Nanobody substitutions at the surface of profilin

This site on profilin, an actin-binding protein, here from Sordariomycetes fungi, mixes greasy side chains with polar backbone across strands, loops and a helix. A binder must cover the greasy parts without stranding polar groups that lose their water. All structures and binding outcomes here come from computation, not measurement.

Target: MSLVASGNVDKGAIISAAGDSAWATTSGFTISAPEMKNIADIVNGTQAAIDKAHAEGIHVAGERFVVARIDEGNIYGRQGRSGVVISKSKQAILVGHHNETQQPGNTTKTVEGLKDYLVGQGY

Starting nanobody: QVQLVESGGGLVQSGDSLRLSCTASGRVTEVILRGWYRQAPGKRRELVADIFVPGVTNYADSVKGRFTISRDNTKDTVYLQMNSLKPEDTAVYYCNAGNLFYGLEYWGKGTQVTVSS

Backbone model:
Amino acid sequence: MSLVASGNVDKGAIISAAGDSAWATTSGFTISAPEMKNIADIVNGTQAAIDKAHAEGIHVAGERFVVARIDEGNIYGRQGRSGVVISKSKQAILVGHHNETQQPGNTTKTVEGLKDYLVGQGY
Amino acid sequence: QVQLVESGGGLVQSGDSLRLSCTASGRVTEVILRGWYRQAPGKRRELVADIFVPGVTNYADSVKGRFTISRDNTKDTVYLQMNSLKPEDTAVYYCNAGNLFYGLEYWGKGTQVTVSS
């Protein structure tokens, strides 16, 4: 199971569910400490963070994304024809970015698939 | 690309302790140091200890209570503290890391641990 090798994700990161550390990132896709904290607050259900994300968007690796949807433990963001899919497991938050040649629905399936794999492993 | 280097193996007597280290170099930001496996002659490689995420550890039943895995992210290093060693712990010990973005696994060359009676 892999994000980038699927062809549906071009950049990605795995961060702690608390949003306090990055466990792994693809080259050039650095999510800053304030960005990680905000993402974690949103996926963990902090209403003020969710409201702000809907009103102002979110920043991921220095880029702003308009929020298309926030579900329980998931964020779907858009920046033109590119976007991000963010999905929380028990211990981790998975972040997958797609470019304009990649389909958001396939990106979603790929990111959520890796999240499900980690959940199955106890993560 | 990532390289993993194990160290700390050796010949010891039953009841002794050893501490193994595994240090990653290269594109370390893309990989997660996962833990330790071992392989005795004529046997399959088996999981010894796993520390995929901070604070969540798994151990093989045969080493539980005797071995402790830890990680120092500032040094890109995973440690295996092996106490109360037994002859059945004799094996080559391998460090493992994974790149989940590309579906790649990395293994060190291994370090020999030999425990005599």

Numbering is sequential along each chain rather than by an antibody scheme. Substitutions are always in the nanobody, and each variant is compared with the parent, the best design so far.

1. What follows from leucine in place of Arg27, threonine in place of Val53 and tyrosine in place of Val56? Arg27 grazes profilin's Ser27, both valines touch its Tyr123, and Val53 also meets its Trp23 and Gln91. The variant scores below the parent. Tyr56 adds hydrogen bonds to Gln91 and Tyr123, but Thr53 keeps only Trp23 and CDR1 loses its hold on profilin's Thr25 to Ser27, which may outweigh the additions.

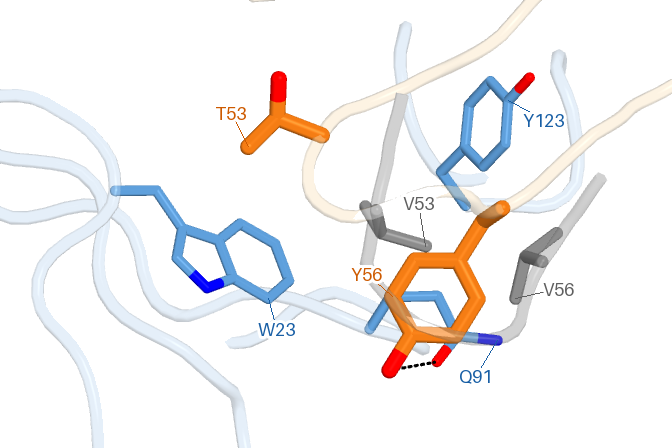
Tyrosine at 56 and threonine at 53 beside Trp23, Gln91 and Tyr123, with old side chains gray, new ones orange and target residues blue. Dashes in these pictures mark polar contacts in a single prediction; the discussion ignores those that don't recur across predictions.

2. Does leucine in place of Thr29, which bonds backbone to backbone with profilin's Thr25, matter? It is predicted to be harmless, and the parent stays. The hydrogen bond persists, presumably because it needs no particular side chain.

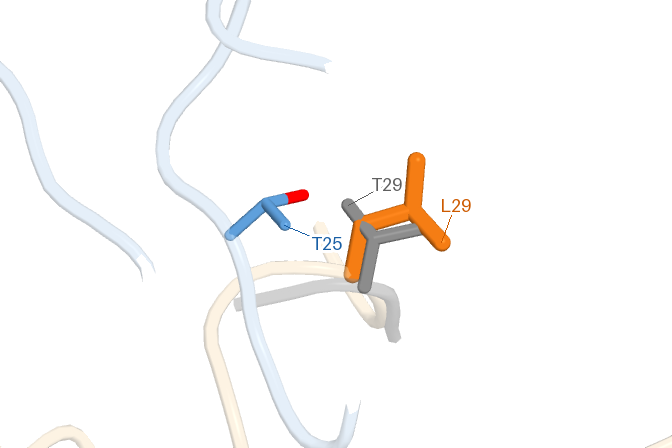
Leucine at 29 with the target's Thr25.

3. How does leucine in place of Phe52 fare with isoleucine in place of Phe101? Phe52 rests on profilin's Leu118 and Tyr123. Phe101, in CDR3, bonds to the target backbone from Leu3 to Ala5 and lies across Gly12 to Ile14 and Ala24 to Thr26. The predicted loss is large. No reliable binding arrangement emerges, so neither substitution can be singled out.

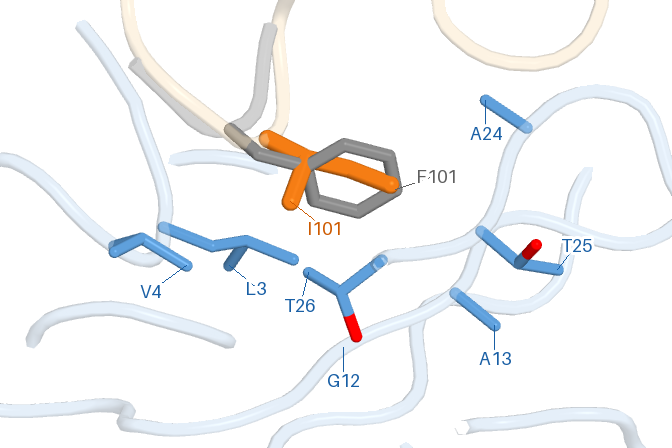
Isoleucine at 101 with the target's Leu3, Val4, Gly12, Ala13 and Ala24 to Thr26.

4. And valine in place of Phe52, again with isoleucine in place of Phe101, affecting those same contacts? This scores far below the parent, with the nanobody's placement uncertain. Shrinking both rings in this parent may remove too much packing.

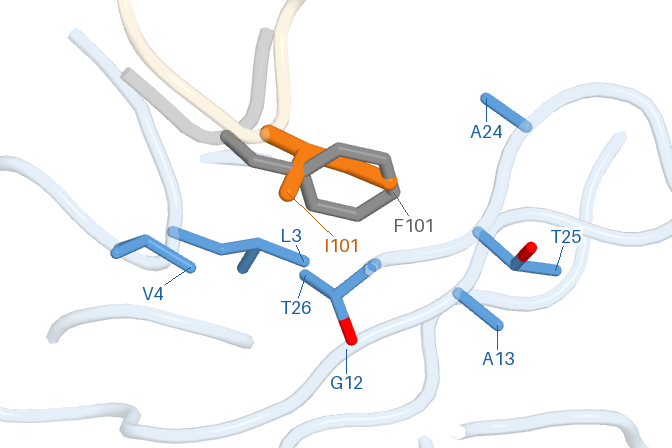
Isoleucine at 101 near the target's Leu3, Val4 and Ala24 to Thr26.

5. What about lysine in place of Val56, methionine in place of Phe101 and phenylalanine in place of Gly103? Val56 touches profilin's Tyr123, Phe101 covers its strand patch, and Gly103 brushes its Ser2. The calculation strongly disfavors the variant. It yields no dependable complex, leaving the cause unresolved.

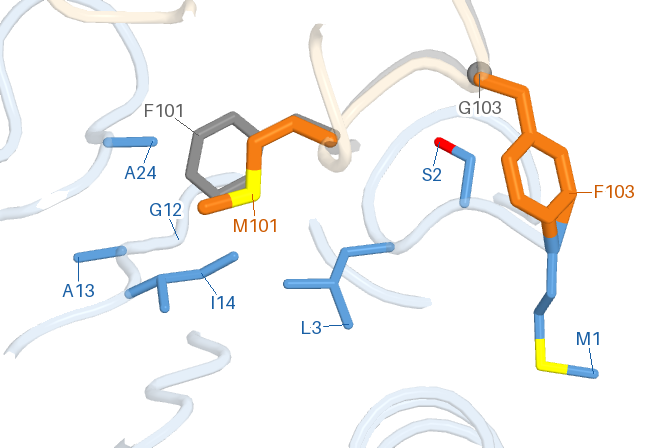
Methionine at 101 and phenylalanine at 103 with the target's Met1 to Leu3, Gly12 to Ile14 and Ala24.

6. How does aspartate in place of Glu30 combine with leucine in place of both Phe52 and Phe101? Besides the two rings' contacts, this involves Glu30's packing on profilin's Thr26 and hydrogen bond to its Ser27 backbone. The variant is predicted to bind worse. Leu52 reaches the target's Gln121 and Tyr123, but Asp30 has no steady partner and Leu101 keeps a backbone bond only to Val4. Weaker anchoring of CDR1 and CDR3 may be responsible.

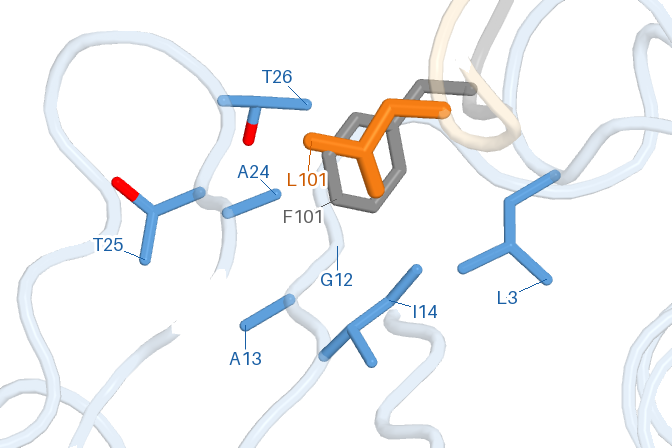
Leucine at 101 with the target's Leu3, Gly12 to Ile14 and Ala24 to Thr26.

7. What comes of threonine in place of Val31 and isoleucine in place of Leu100? Val31 skims profilin's Trp23 and Ala24, while Leu100 bonds to its Leu3 backbone and touches Ile14. The pair is predicted to be harmful. Those contacts survive and Ile100 adds the target's Leu114, so the contacts do not explain the decline.

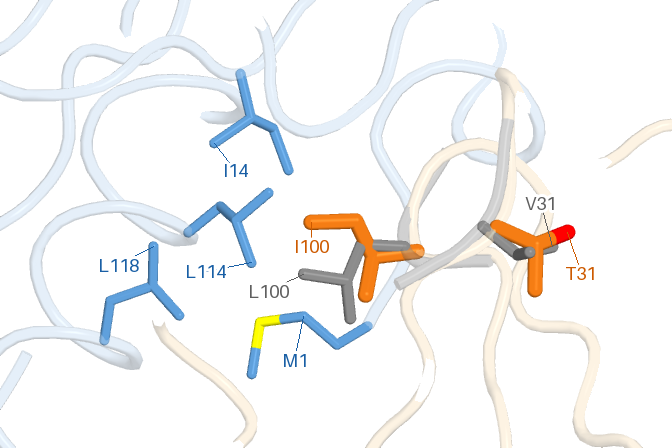
Isoleucine at 100 and threonine at 31, with the target's Met1, Ile14, Leu114 and Leu118.

8. How do lysine in place of Phe101, on profilin's strand patch, and threonine in place of Gly103, by its Ser2, perform? They bring a large predicted loss, and no trustworthy docked structure. Burying a charge on a largely nonpolar patch could be costly, though the threonine may contribute.

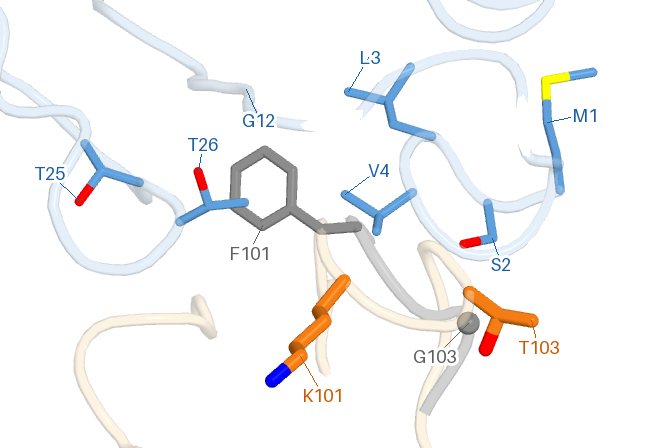
Lysine at 101 and threonine at 103 with the target's Met1 to Val4, Gly12, Thr25 and Thr26.

9. What happens with glycine in place of Leu100, which meets profilin's Leu3 and Ile14, and phenylalanine in place of Gly103, near its Ser2? Predicted binding is far worse. The model cannot settle on a placement; lost packing at 100 and crowding at 103 are both plausible causes.

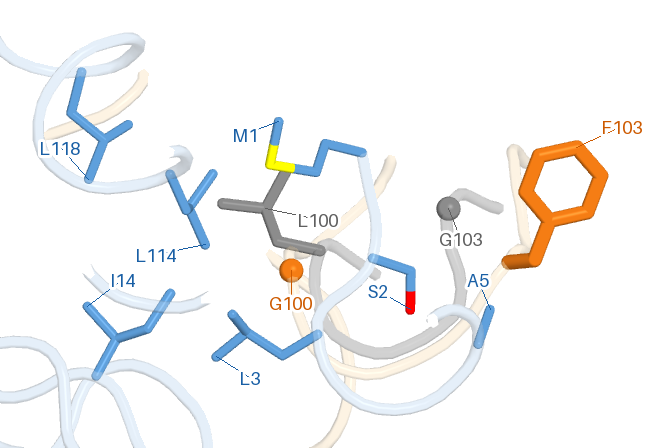
Glycine at 100 and phenylalanine at 103 with the target's Met1 to Leu3, Ile14, Leu114 and Leu118.

10. What of arginine in place of Gly98, which has no steady contact, with isoleucine in place of Phe101 on the strand patch? This is a predicted gain and becomes the parent. Arg98 hydrogen-bonds to profilin's Tyr117, and Ile101 retains backbone bonds to its Leu3 and Val4. The nanobody's Leu33 and Asp50 now engage the target's Tyr123, although Thr29 and Glu30 let go. The new contacts may compensate for the smaller side chain at 101.

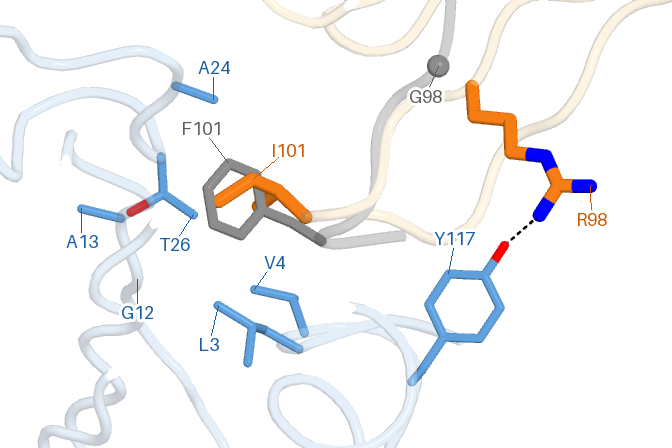
Arginine at 98 and isoleucine at 101 with the target's Leu3, Val4, Ala13, Ala24 and Tyr117.

11. How does this parent take asparagine in place of Glu30, leucine in place of Phe52 and glycine in place of Pro54? Of these, only Phe52 now has steady contacts, with profilin's Trp23, Leu118 and Tyr123. The variant scores above the parent and replaces it. Asn30 packs on the target's Ala24 and bonds to its Thr25 backbone, Leu52 trades Leu118 for Gln91, and Leu100 shifts from Ile14 to Leu114 and Tyr117. Reattaching CDR1 may help, but no substitution is isolated.

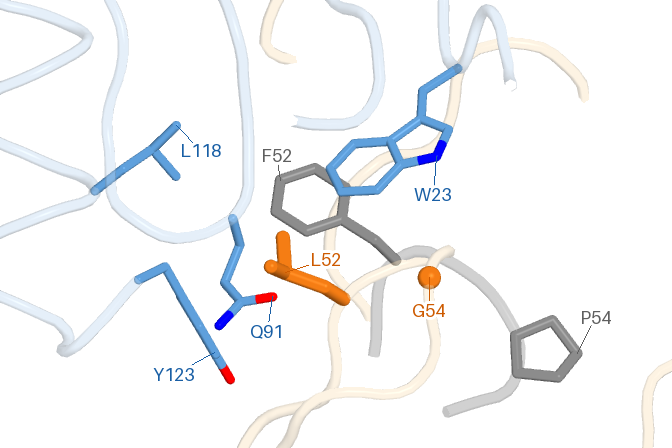
Leucine at 52 and glycine at 54 with the target's Trp23, Gln91, Leu118 and Tyr123.

12. What results from glutamate in place of Asp50 and threonine in place of Tyr102? Asp50 hydrogen-bonds to profilin's Tyr123, and Tyr102 lies on its Val4 and Thr26. The pair is strongly disfavored by the calculation, which finds no convincing complex. A longer acid might misalign the bonds, or the smaller threonine might uncover Val4.

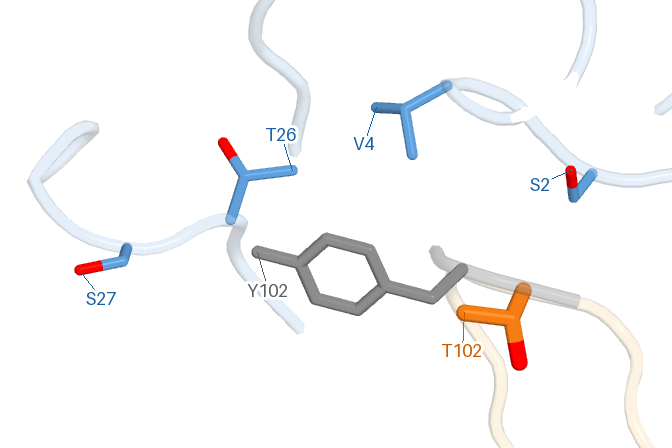
Threonine at 102 with the target's Ser2, Val4, Thr26 and Ser27.

13. Do arginine in place of Gly54 and leucine in place of Thr57 matter, when the originals only graze profilin's Trp23 and Tyr123, respectively? They are predicted to be very harmful. Neither newcomer finds a steady partner, Asn58 loses a hydrogen bond to the target's Tyr123, and Leu100 leaves its Tyr117. A change in CDR2's shape might be the cause.

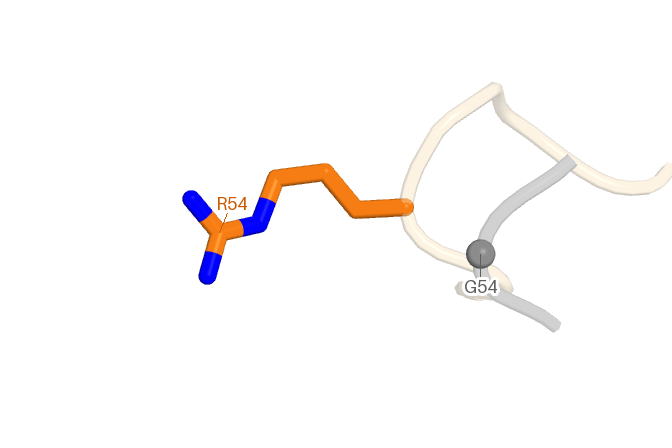
Arginine at 54, with the old binder laid onto the new pose and no target residue near enough to draw.

14. How about valine in place of Leu52, which touches profilin's Trp23, Gln91 and Tyr123, and alanine in place of Gly103, barely meeting its Met1 and Ser2? The variant scores below the parent. Val52 misses Gln91 and the nanobody's Asn58 releases Tyr123, while Ala103 remains peripheral. Valine may be too short, though alanine could share the blame.

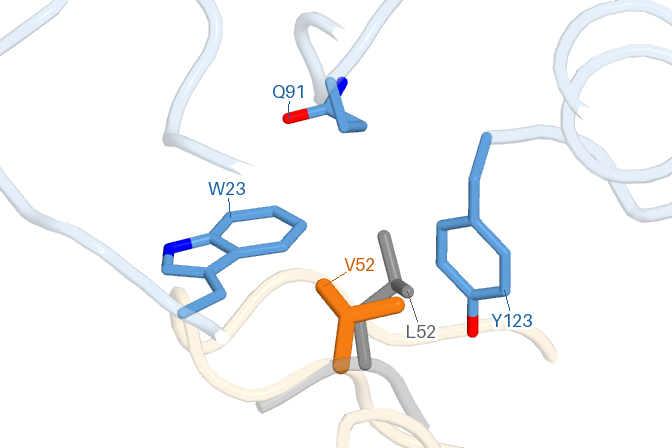
Valine at 52 with the target's Trp23, Gln91 and Tyr123.

15. What does leucine in place of Ile101 do, where isoleucine bonds to profilin's Leu3 and Val4 and packs on Ala13, Ile14, Ala24 and Thr25? Predicted binding is about unchanged, so isoleucine stays. Leucine keeps the backbone bonds and exchanges Ala13 and Ile14 for other neighbors, suggesting that either shape fits.

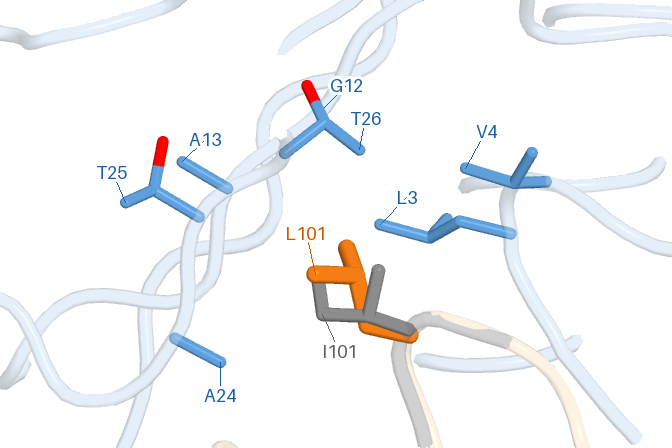
Leucine at 101 with the target's Leu3, Val4, Gly12, Ala13 and Ala24 to Thr26.

16. What is the effect of phenylalanine in place of Leu100, which bonds to profilin's Leu3 and rests on its Leu114 and Tyr117? It is predicted to be helpful and is kept. Phe100 preserves those contacts and adds the target's Met1 and Leu118, probably because the ring fills this hydrophobic surface more completely.

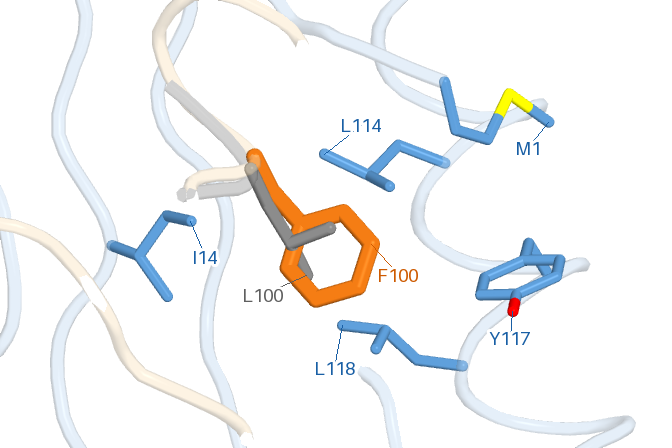
Phenylalanine at 100 with the target's Met1, Ile14, Leu114, Tyr117 and Leu118.

Variant 16 is the best overall, carrying Asn30, Leu52, Gly54, Arg98, Phe100 and Ile101. It is predicted to bind far better than the starting nanobody, with a confidently modelled interface.

Final nanobody: QVQLVESGGGLVQSGDSLRLSCTASGRVTNVILRGWYRQAPGKRRELVADILVGGVTNYADSVKGRFTISRDNTKDTVYLQMNSLKPEDTAVYYCNARNFIYGLEYWGKGTQVTVSS

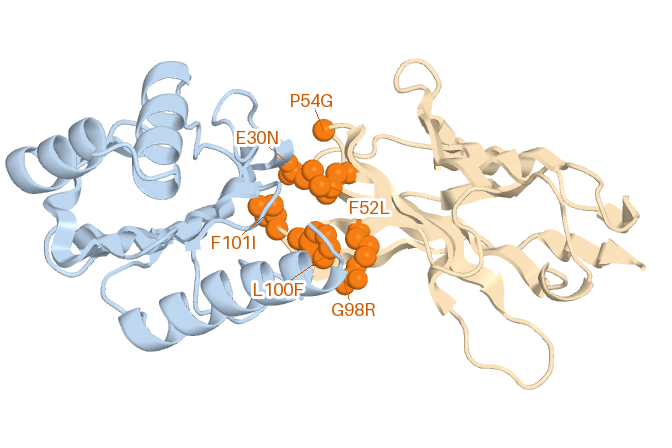
The final complex, with profilin pale blue, the nanobody pale orange and side chains that differ from the start as orange spheres.

The predictions favor a CDR3 that pairs with the backbone of profilin's Leu3 and Val4. Nanobody position 100 suits an aromatic ring against the target's helix, the only gain traced to a single substitution. Position 101 accepts isoleucine or leucine in the improved parent, flanked by Arg98 bonding to profilin's Tyr117 and Tyr102 covering its Val4.

Around profilin's Trp23 and Tyr123, the favored design combines nonpolar Ile32, Leu33, Leu52, Val53 and Val56 with hydrogen bonds from Asp50 and Asn58, while Asn30 holds the target's Thr25 backbone. The calculations argue against lysine at 101, glycine at 100, valine at 52, replacing Gly103, and the paired changes at 50 and 102 or 54 and 57, although each was tested only alongside other substitutions.